Scientist: The target is a polymerase beta nucleotidyltransferase domain-containing protein from the Patescibacteria group, perhaps only one domain of it. The binder is a 94-residue minibinder.
Target sequence: MKTTNPPTGRQKFKIAKIAKRFQLKLIVIFGSFADGKNRKDSDLDIAVLGFKEVSFKEQIGLTNELSHLFSKNVDLSVLNKANPLLLFEASKKPILLYGSREEFLKFKLYAFNAYNDYAPYFAMEKNLNKKIISAYAN
Starting binder: MSEELREKIYKARDKHFEVSDEAAERAAEKLGEEKLAEIIEDIAETVRKSVKEQVSIFMDEDDEDEEELERIFSEIRKEARERAERRVREVKRR

Predicted starting complex, target first:
């Protein structure tokens, strides 16, 4: 990641232990922190993909452990059963903290395909609806 | 540029053309011709931007690909505009 130091060897080890304890396939940083547009007080957006569903109690524990590790408030997202927009946002140039290259590629392909059916409708609605509605109403 | 990236671009492009054709049709049904020229350009640019954003998850920082990619996105924009113009003419002709 261009504006964030990569995790240290100690951080990598701790991240791997967390991932194994919570049975995670992937841990990524995404959002403003990953694209270098974060502010000093920005929350750290972290997304996780589990081998199984991540319970609410597990999410709280995971958020606490990651917040401690990075000394920042973590905004945790769970990618299991996430909507297509969240999947896409988490795949846009994330920082890979944990997970094999193969699992990461599988995730990106899944996100692309899930968003593909949605992307053009979202784009047309977002960018054109105001202009069409305004022209129609006036 | 890899064949896999090219395939993803064209997959996204084709889905966007289906939707942008519909958008052009709706605009032609609702709006007078004096407003349609701007809407057609907006549709074309929306397709270009959205396809580019969608495939960005696979894009590397490869200088060799950058010019070719921008040429492809420009061609997608041009085709989206031509498709939208065609749909508008078809709707207004009836």
């Amino acid at each position: 990641m261009k504006t964030t130091n990569p995790p240290t060897g100690r951080q990598k080890f701790k991240i791997a232990k967390i991932a194994k304890r919570f049975q995670l396939k992937l841990i990524v940083i995404f959002g403003s922190f990953a694209d270098g547009k974060n502010r000093k007080d920005s929350d750290l957006d972290i997304a996780v993909l589990g081998f199984k569903e991540v319970s609410f109690k597990e999410q709280i524990g995971l958020t606490n452990e990651l917040s401690h590790l990075f000394s920042k408030n973590v905004d945790l997202s769970v990618l299991n059963k996430a909507n297509p927009l969240l999947l896409f946002e988490a795949s846009k140039k994330p920082i890979l903290l944990y997970g094999s290259r193969e699992e990461f590629l599988k995730f990106k392909l899944y996100a692309f395909n899930a968003y593909n059916d949605y992307a053009p409708y979202f784009a047309m609605e977002k960018n054109l609806n105001k202009k069409i509605i305004s022209a129609y109403a006036n | 540029m890899s064949e896999e990236l090219r395939e993803k671009i064209y997959k996204a492009r084709d889905k966007h053309f289906e939707v942008s054709d519909e958008a052009a049709e709706r605009a032609a049904e609702k709006l007078g011709e004096e407003k349609l020229a701007e809407i057609i350009e907006d549709i074309a640019e929306t397709v270009r931007k959205s396809v580019k954003e969608q495939v960005s998850i696979f894009m590397d920082e490869d200088d060799e690909d950058e010019e070719e990619l921008e040429r492809i996105f420009s061609e997608i924009r041009k085709e989206a505009r031509e498709r939208a113009e065609r749909r508008v003419r078809e709707v207004k002709r009836r």
How does the starting design sit?

Colleague: Two binder helices lie against the target's helices. On helix 1, K8 rests on the target's F112, K11 hydrogen-bonds to N113, K15 covers N116, D117 and P120, and V19 meets P120, Y121 and M124. L31, in the loop, touches A135. On helix 2, E38 and D42 form salt bridges with K131, E53 forms one with K92, and I57 and F58 sit around K108 and F112. Everything here, structures and binding outcomes alike, is computed; nothing has been measured in a laboratory.

Scientist: Trial 1 has two replacements, D60->E in a loop and R93->S on helix 3. Neither old residue has a steady target contact. Would the pair be predicted to tighten or loosen the grip on the target?

Colleague: Tighten it, by the prediction, so both replacements are carried forward. E60 and S93 have no steady target contact either, so the contacts don't explain the gain.

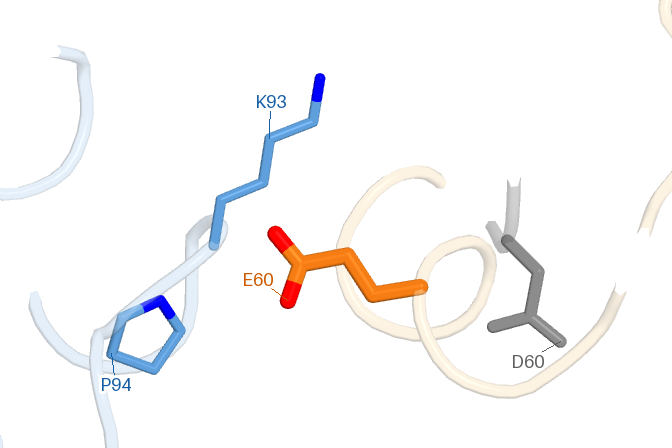
Close-up of D60->E, with the old side chain gray, the new one orange and target residues K93 and P94 blue. Dashes in these pictures mark polar contacts in a single prediction; only those that persist from model to model count as bonds in the text.

Scientist: Trial 2 pairs K11->D on helix 1 with Q54->N on helix 2. K11 hydrogen-bonds to the target's N113 and touches N116; Q54 covers F88, F112 and Y115 and hydrogen-bonds to N116. Does the variant gain or lose predicted affinity?

Colleague: It loses affinity, by a large predicted margin, and the running best stays. D11 has no steady target contact, and N54 only grazes F112 and A119. Nearby, K15 lets go of D117 and P120, and H16 of A119. Asparagine's shorter side chain may reach too little at 54, but the pair can't be separated.

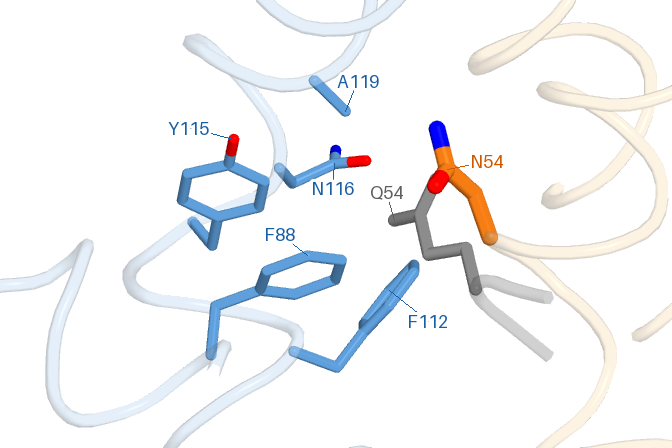
Close-up of Q54->N with target residues F88, F112, Y115, N116 and A119.

Scientist: Trial 3 combines D21->A on helix 1 with Q54->M. D21 has no steady target contact; Q54 has the contacts just described. Is the variant expected to bind less well than the running best?

Colleague: Yes, far less well in the prediction, so neither replacement is kept. The model finds no dependable placement for this variant, which leaves no new contacts to read and no clear reason. Either replacement, or both, could be responsible.

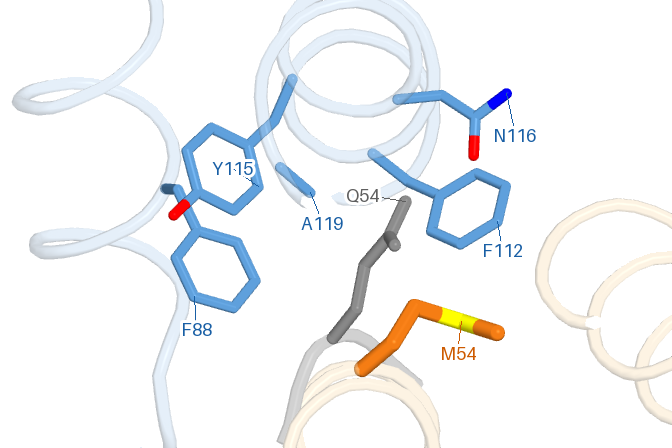
Close-up of Q54->M, laid onto the earlier design's pose, with target residues F88, F112, Y115, N116 and A119.

Scientist: Trial 4 is V19->A alone, on helix 1, where V19 touches the target's P120 and Y121. Is it predicted to tighten or loosen the grip?

Colleague: Neither, likely; the prediction is about level, and V19 stays in the running best. A19 still meets P120 and Y121. Binder residue E22 picks up a hydrogen bond to Y121 and A23 reaches M124, while K15 loses D117 and P120. Those gains and losses may roughly cancel.

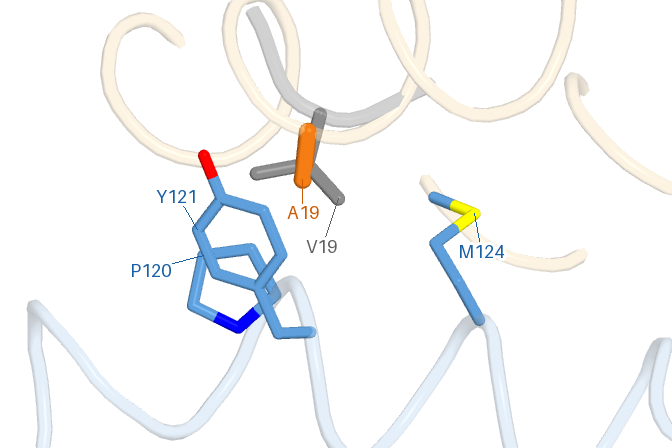
Close-up of V19->A with target residues P120, Y121 and M124.

Scientist: Trial 5 joins L31->I in the loop with F58->Y near the end of helix 2. L31 touches the target's A135; F58 covers K108, L109 and F112. Does predicted affinity rise or fall?

Colleague: It falls a long way in the prediction, and the running best is unchanged. The modelled complex has no trustworthy arrangement, so any new contacts are unknown. Tyrosine's polar hydroxyl may suit the surroundings of L109 and F112 poorly, though L31->I could also be to blame.

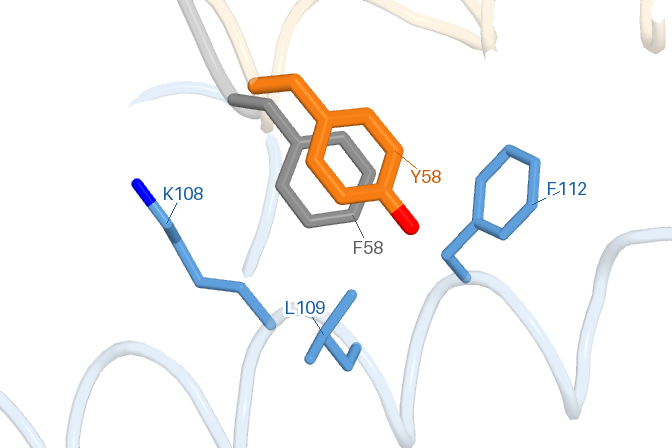
Close-up of F58->Y with target residues K108, L109 and F112.

Scientist: Trial 6 pairs K8->N on helix 1 with L31->M. K8 rests on the target's F112, and L31 on A135. Is this variant predicted to bind less well than the running best?

Colleague: No, it is predicted to bind better, and both replacements are carried forward. N8 still rests on F112, M31 now lies against K131 instead of A135, and K11 loses its touch on N116. These shifts don't account for the gain, and the trial can't say which replacement earns it.

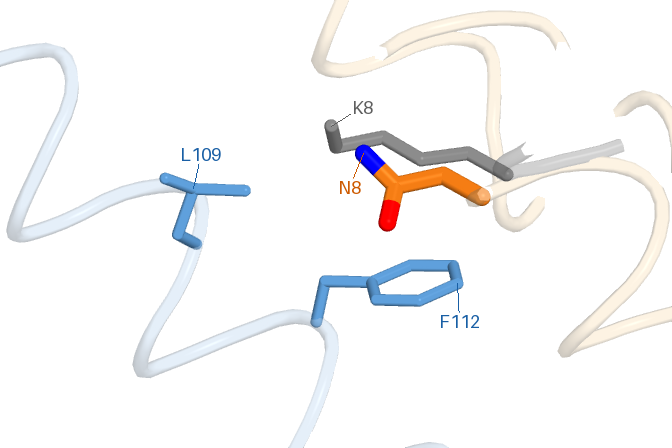
Close-up of K8->N with target residues L109 and F112.

Scientist: Trial 7 brings Q54->F and I57->K together on helix 2. Q54 touches the target's F112 and A119 and hydrogen-bonds to N116. I57 packs among F88, S91, K92, K108 and F112, and its backbone hydrogen-bonds to K108. Would the model have this tighten or loosen the grip?

Colleague: Loosen it, and by a lot, so the running best stands. The prediction settles on no reliable pose. A lysine at 57 would bring a positive charge close to the target's K92 and K108, which probably repels, but the share due to F54 is unknown.

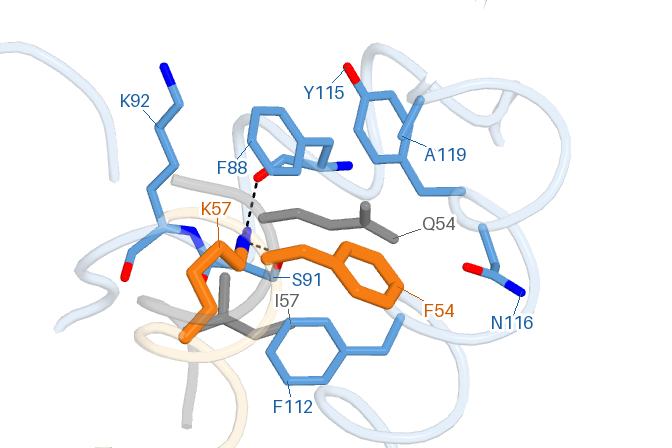
Close-up of I57->K and Q54->F with target residues F88, S91, K92, F112, Y115, N116 and A119.

Scientist: Trial 8 tries Q54->N with F58->M. Q54 has the same contacts as in trial 7, and F58 still covers the target's K108, L109 and F112. Does the variant gain or lose predicted affinity?

Colleague: It loses affinity in the prediction, and neither replacement is kept. N54 makes only slight contact with F88, F112, Y115, N116 and A119, while M58 keeps all three of F58's partners. Binder E60 gains a salt bridge with the target's R101, but H16 loses A119, D42 loses L128 and I57 loses its packing on K108. Weaker coverage from the shorter N54 may contribute; the pair leaves that open.

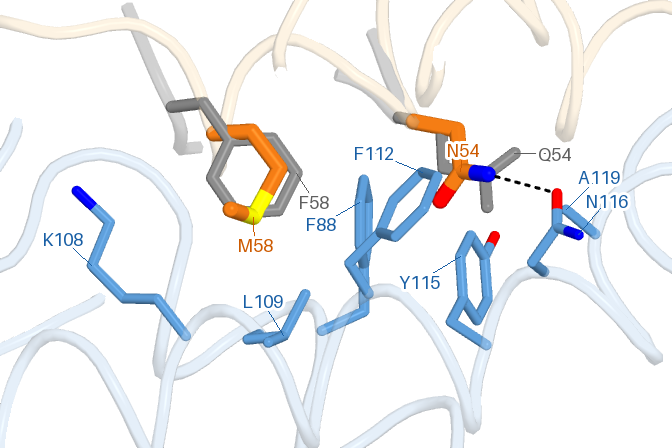
Close-up of Q54->N and F58->M with target residues F88, K108, L109, F112, Y115, N116 and A119.

Scientist: Trial 9 is F58->M by itself, with F58 on the same three target residues. Is it expected to bind less well than the running best?

Colleague: Yes, less well by the prediction, so F58 stays. M58 holds L109 and F112 but drops K108. The E60 salt bridge with R101 appears again, yet A12 loses F112, Q54 loses A119 and I57's backbone loses its hydrogen bond to K108. The flat aromatic ring probably covers this patch better than methionine's thin chain.

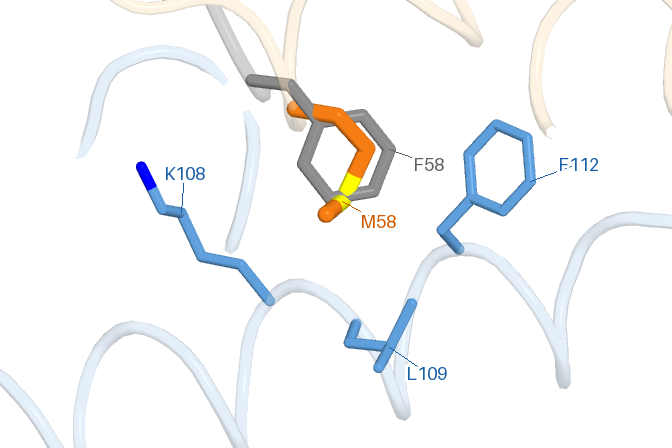
Close-up of F58->M with target residues K108, L109 and F112.

Scientist: Trial 10 combines M31->L, which restores the starting residue, with V88->I on helix 3. M31 lies on the target's K131; V88 has no steady target contact. Would the pair be predicted to tighten or loosen the grip?

Colleague: Loosen it, by a large predicted margin, and M31 and V88 remain. L31 moves to A135 and Y136, and I88 touches nothing steadily. V19 and A23 both gain M124, while H16 loses A119. The contacts don't explain so large a drop, and the two replacements aren't separated.

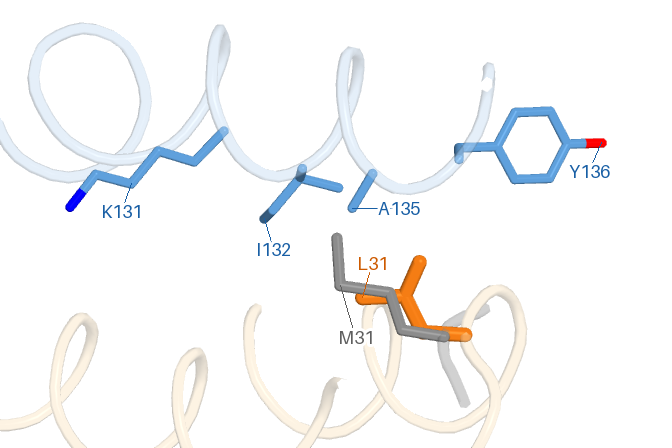
Close-up of M31->L with target residues K131, I132, A135 and Y136.

Scientist: Trial 11 is Q54->M alone. Q54 touches the target's F112 and A119 and hydrogen-bonds to N116. Does predicted affinity go up or down?

Colleague: Up, the model predicts, and M54 joins the running best. It gives up the hydrogen bond but covers F88, F112, Y115, N116 and A119. A23 also gains M124 and M31 gains I132, while H16 loses A119 and D42 loses L128. A long, apolar side chain probably suits this mostly apolar patch better than glutamine does.

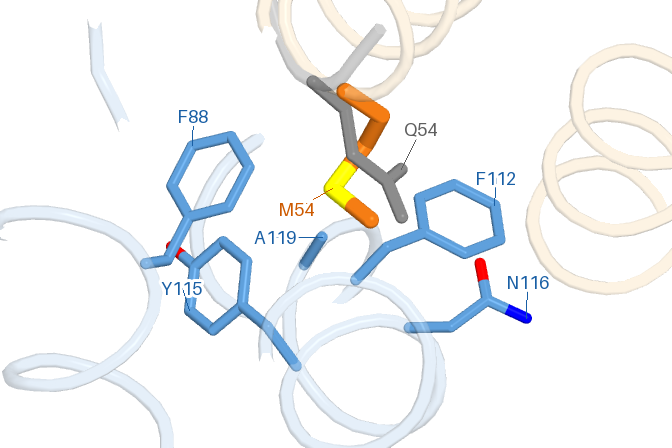
Close-up of Q54->M with target residues F88, F112, Y115, N116 and A119.

Scientist: Trial 12 is F58->Y alone, with F58 on the target's K108, L109 and F112. Is the variant predicted to bind less well than the running best?

Colleague: Yes, far less well in the prediction, so F58 is retained. Y58 keeps only F112. A12 also loses F112, M31 loses I132 and M54 loses F88. The added hydroxyl is probably unwelcome beside these apolar groups.

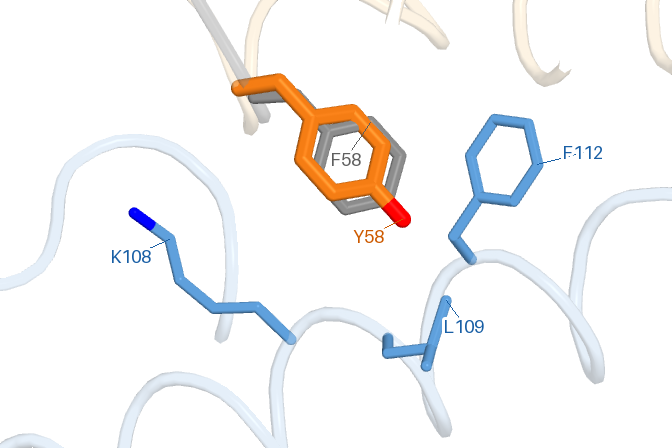
Close-up of F58->Y with target residues K108, L109 and F112.

Scientist: Trial 13 is H16->D on helix 1, where H16 rests on the target's P120. Tighter or looser, by the prediction?

Colleague: Looser, and by a wide predicted margin; H16 stays. The model can't place the variant with any confidence, so no contacts can be read for D16. A negative charge probably makes a poor partner for apolar P120.

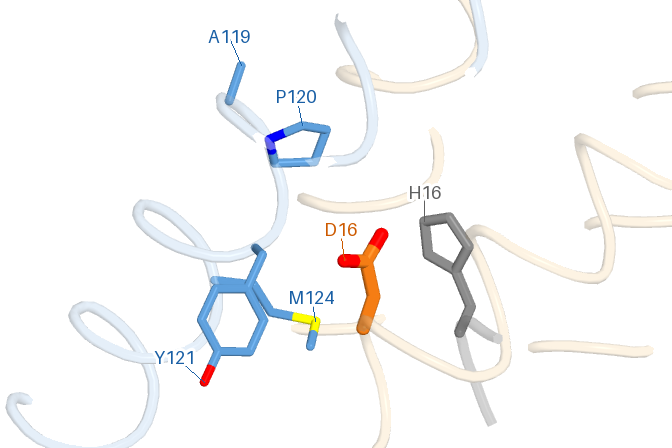
Close-up of H16->D with target residues A119, P120, Y121 and M124.

Scientist: Trial 14 is A23->M on helix 1, where A23 touches the target's M124. Does the variant gain or lose predicted affinity?

Colleague: Neither; predicted affinity is about unchanged, and A23 stays in the running best. M23 also touches M124 and reaches no further target residue, so the added bulk seems to buy little.

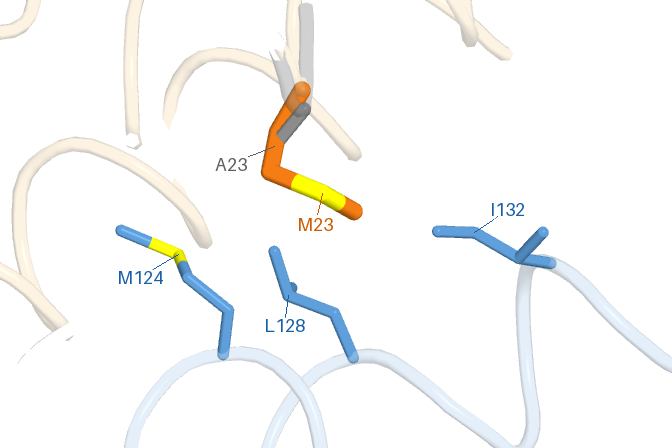
Close-up of A23->M with target residues M124, L128 and I132.

Scientist: Trial 15 pairs K11->H with K15->Y on helix 1. K11 hydrogen-bonds to the target's N113; K15 covers N116, D117 and P120. Is the pair expected to bind less well than the running best?

Colleague: Yes, much less well in the prediction, and both lysines stay. No firm pose emerges, so the new contacts are unknown. Y15 lacks lysine's positive charge near the target's D117, a plausible cost, but H11 may matter too.

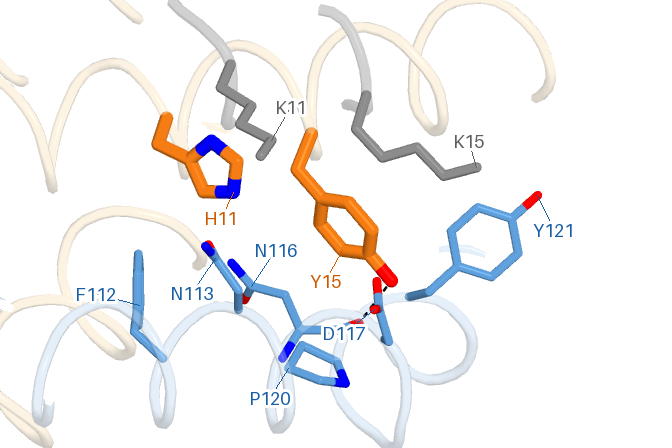
Close-up of K15->Y and K11->H with target residues F112, N113, N116, D117, P120 and Y121.

Scientist: Trial 16 is K15->M alone, with K15 on the same three target residues. Would it be predicted to tighten or loosen the grip?

Colleague: Loosen it, by a large predicted margin, so K15 is kept. Again the modelled pose can't be relied on. Methionine is long like lysine but uncharged, which suggests that the positive charge near D117 matters.

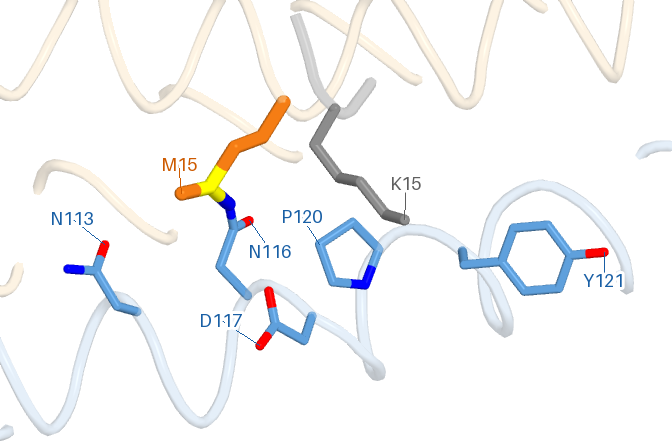
Close-up of K15->M with target residues N113, N116, D117, P120 and Y121.

Scientist: Trial 17 is V55->P within helix 2, where V55 has only a slight contact with the target's F112. What happens to predicted affinity?

Colleague: It drops steeply in the prediction, and V55 remains. The model offers no dependable complex. Proline tends to disrupt helices, so the likely harm is to the helix that carries so many contacts, rather than to V55's own small one.

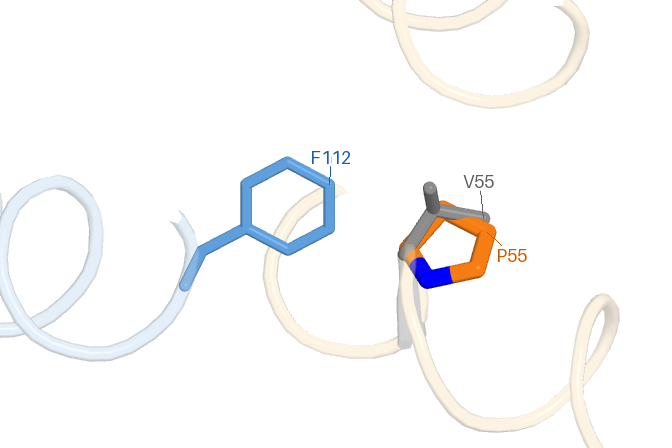
Close-up of V55->P with target residue F112.

Scientist: Trial 18 joins E53->Q and I57->V on helix 2. E53 touches the target's F88 and forms a salt bridge with K92. I57 packs on F88, S91, K92, K108 and F112, with its backbone hydrogen-bonded to K108. Is the variant predicted to bind less well than the running best?

Colleague: Yes, less well by the prediction, and neither replacement is kept. Q53 only brushes F88 and K92, without the salt bridge. V57 keeps F88, S91, K92 and the backbone hydrogen bond, but no longer packs on K108 or F112. Lost charge at 53 and lost size at 57 may both count; the pair can't apportion them.

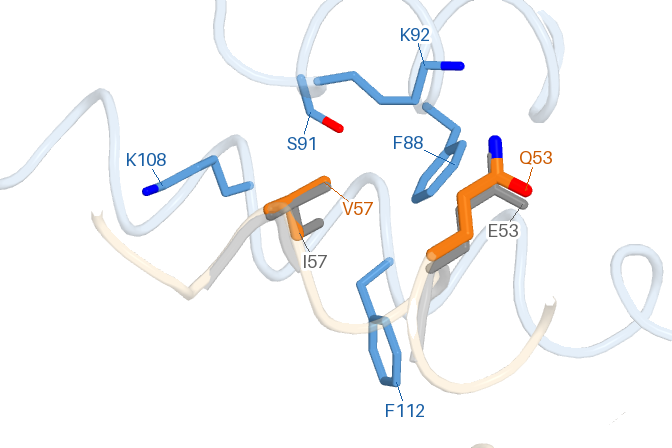
Close-up of I57->V and E53->Q with target residues F88, S91, K92, K108 and F112.

Scientist: So which design is the overall best?

Colleague: The one from trial 11, predicted to bind far better than the start. It carries K8->N, L31->M, Q54->M, D60->E and R93->S.
Final binder: MSEELRENIYKARDKHFEVSDEAAERAAEKMGEEKLAEIIEDIAETVRKSVKEMVSIFMEEDDEDEEELERIFSEIRKEARERAERRVREVKSR

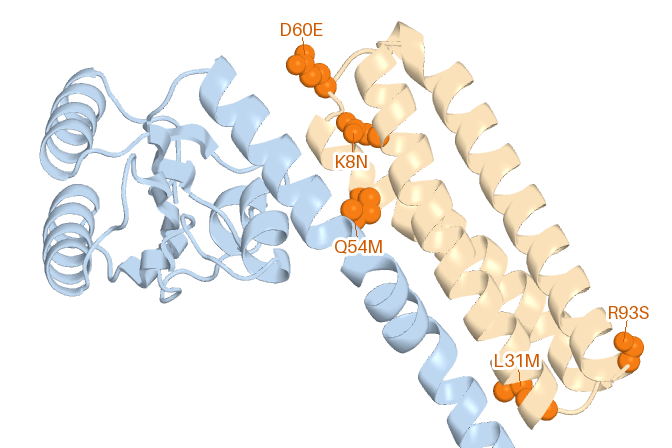
The whole final complex, target pale blue and binder pale orange, with the side chains that differ from the start as orange spheres.

Scientist: What does this target want from a binder?

Colleague: The predictions favor an apolar center on helix 2. Position 58 wants phenylalanine: tyrosine and methionine each do worse alone. Position 54 favors methionine over glutamine, though the same replacement fails beside D21->A in an earlier background. Asparagine at 54 appears only in losing pairs, so its own effect is uncertain. Position 57 seems to want isoleucine's full apolar bulk, but lysine and valine were both tried only in pairs.

Around that center, charge should match the target. K15 is the clearest case, near D117, since methionine alone fails there. E53 opposite K92, and E38 and D42 opposite K131, look worth keeping, although E53 was tested only in a pair and the other two not at all. K11's hydrogen bond to N113 also looks useful, on paired evidence only. At 16, avoid aspartate against P120.

Positions 19 and 23 are tolerant: alanine or valine serves at 19, alanine or methionine at 23. Methionine at 31 arrived with K8->N, so its own value is unsettled. Finally, keep proline out of the middle of helix 2.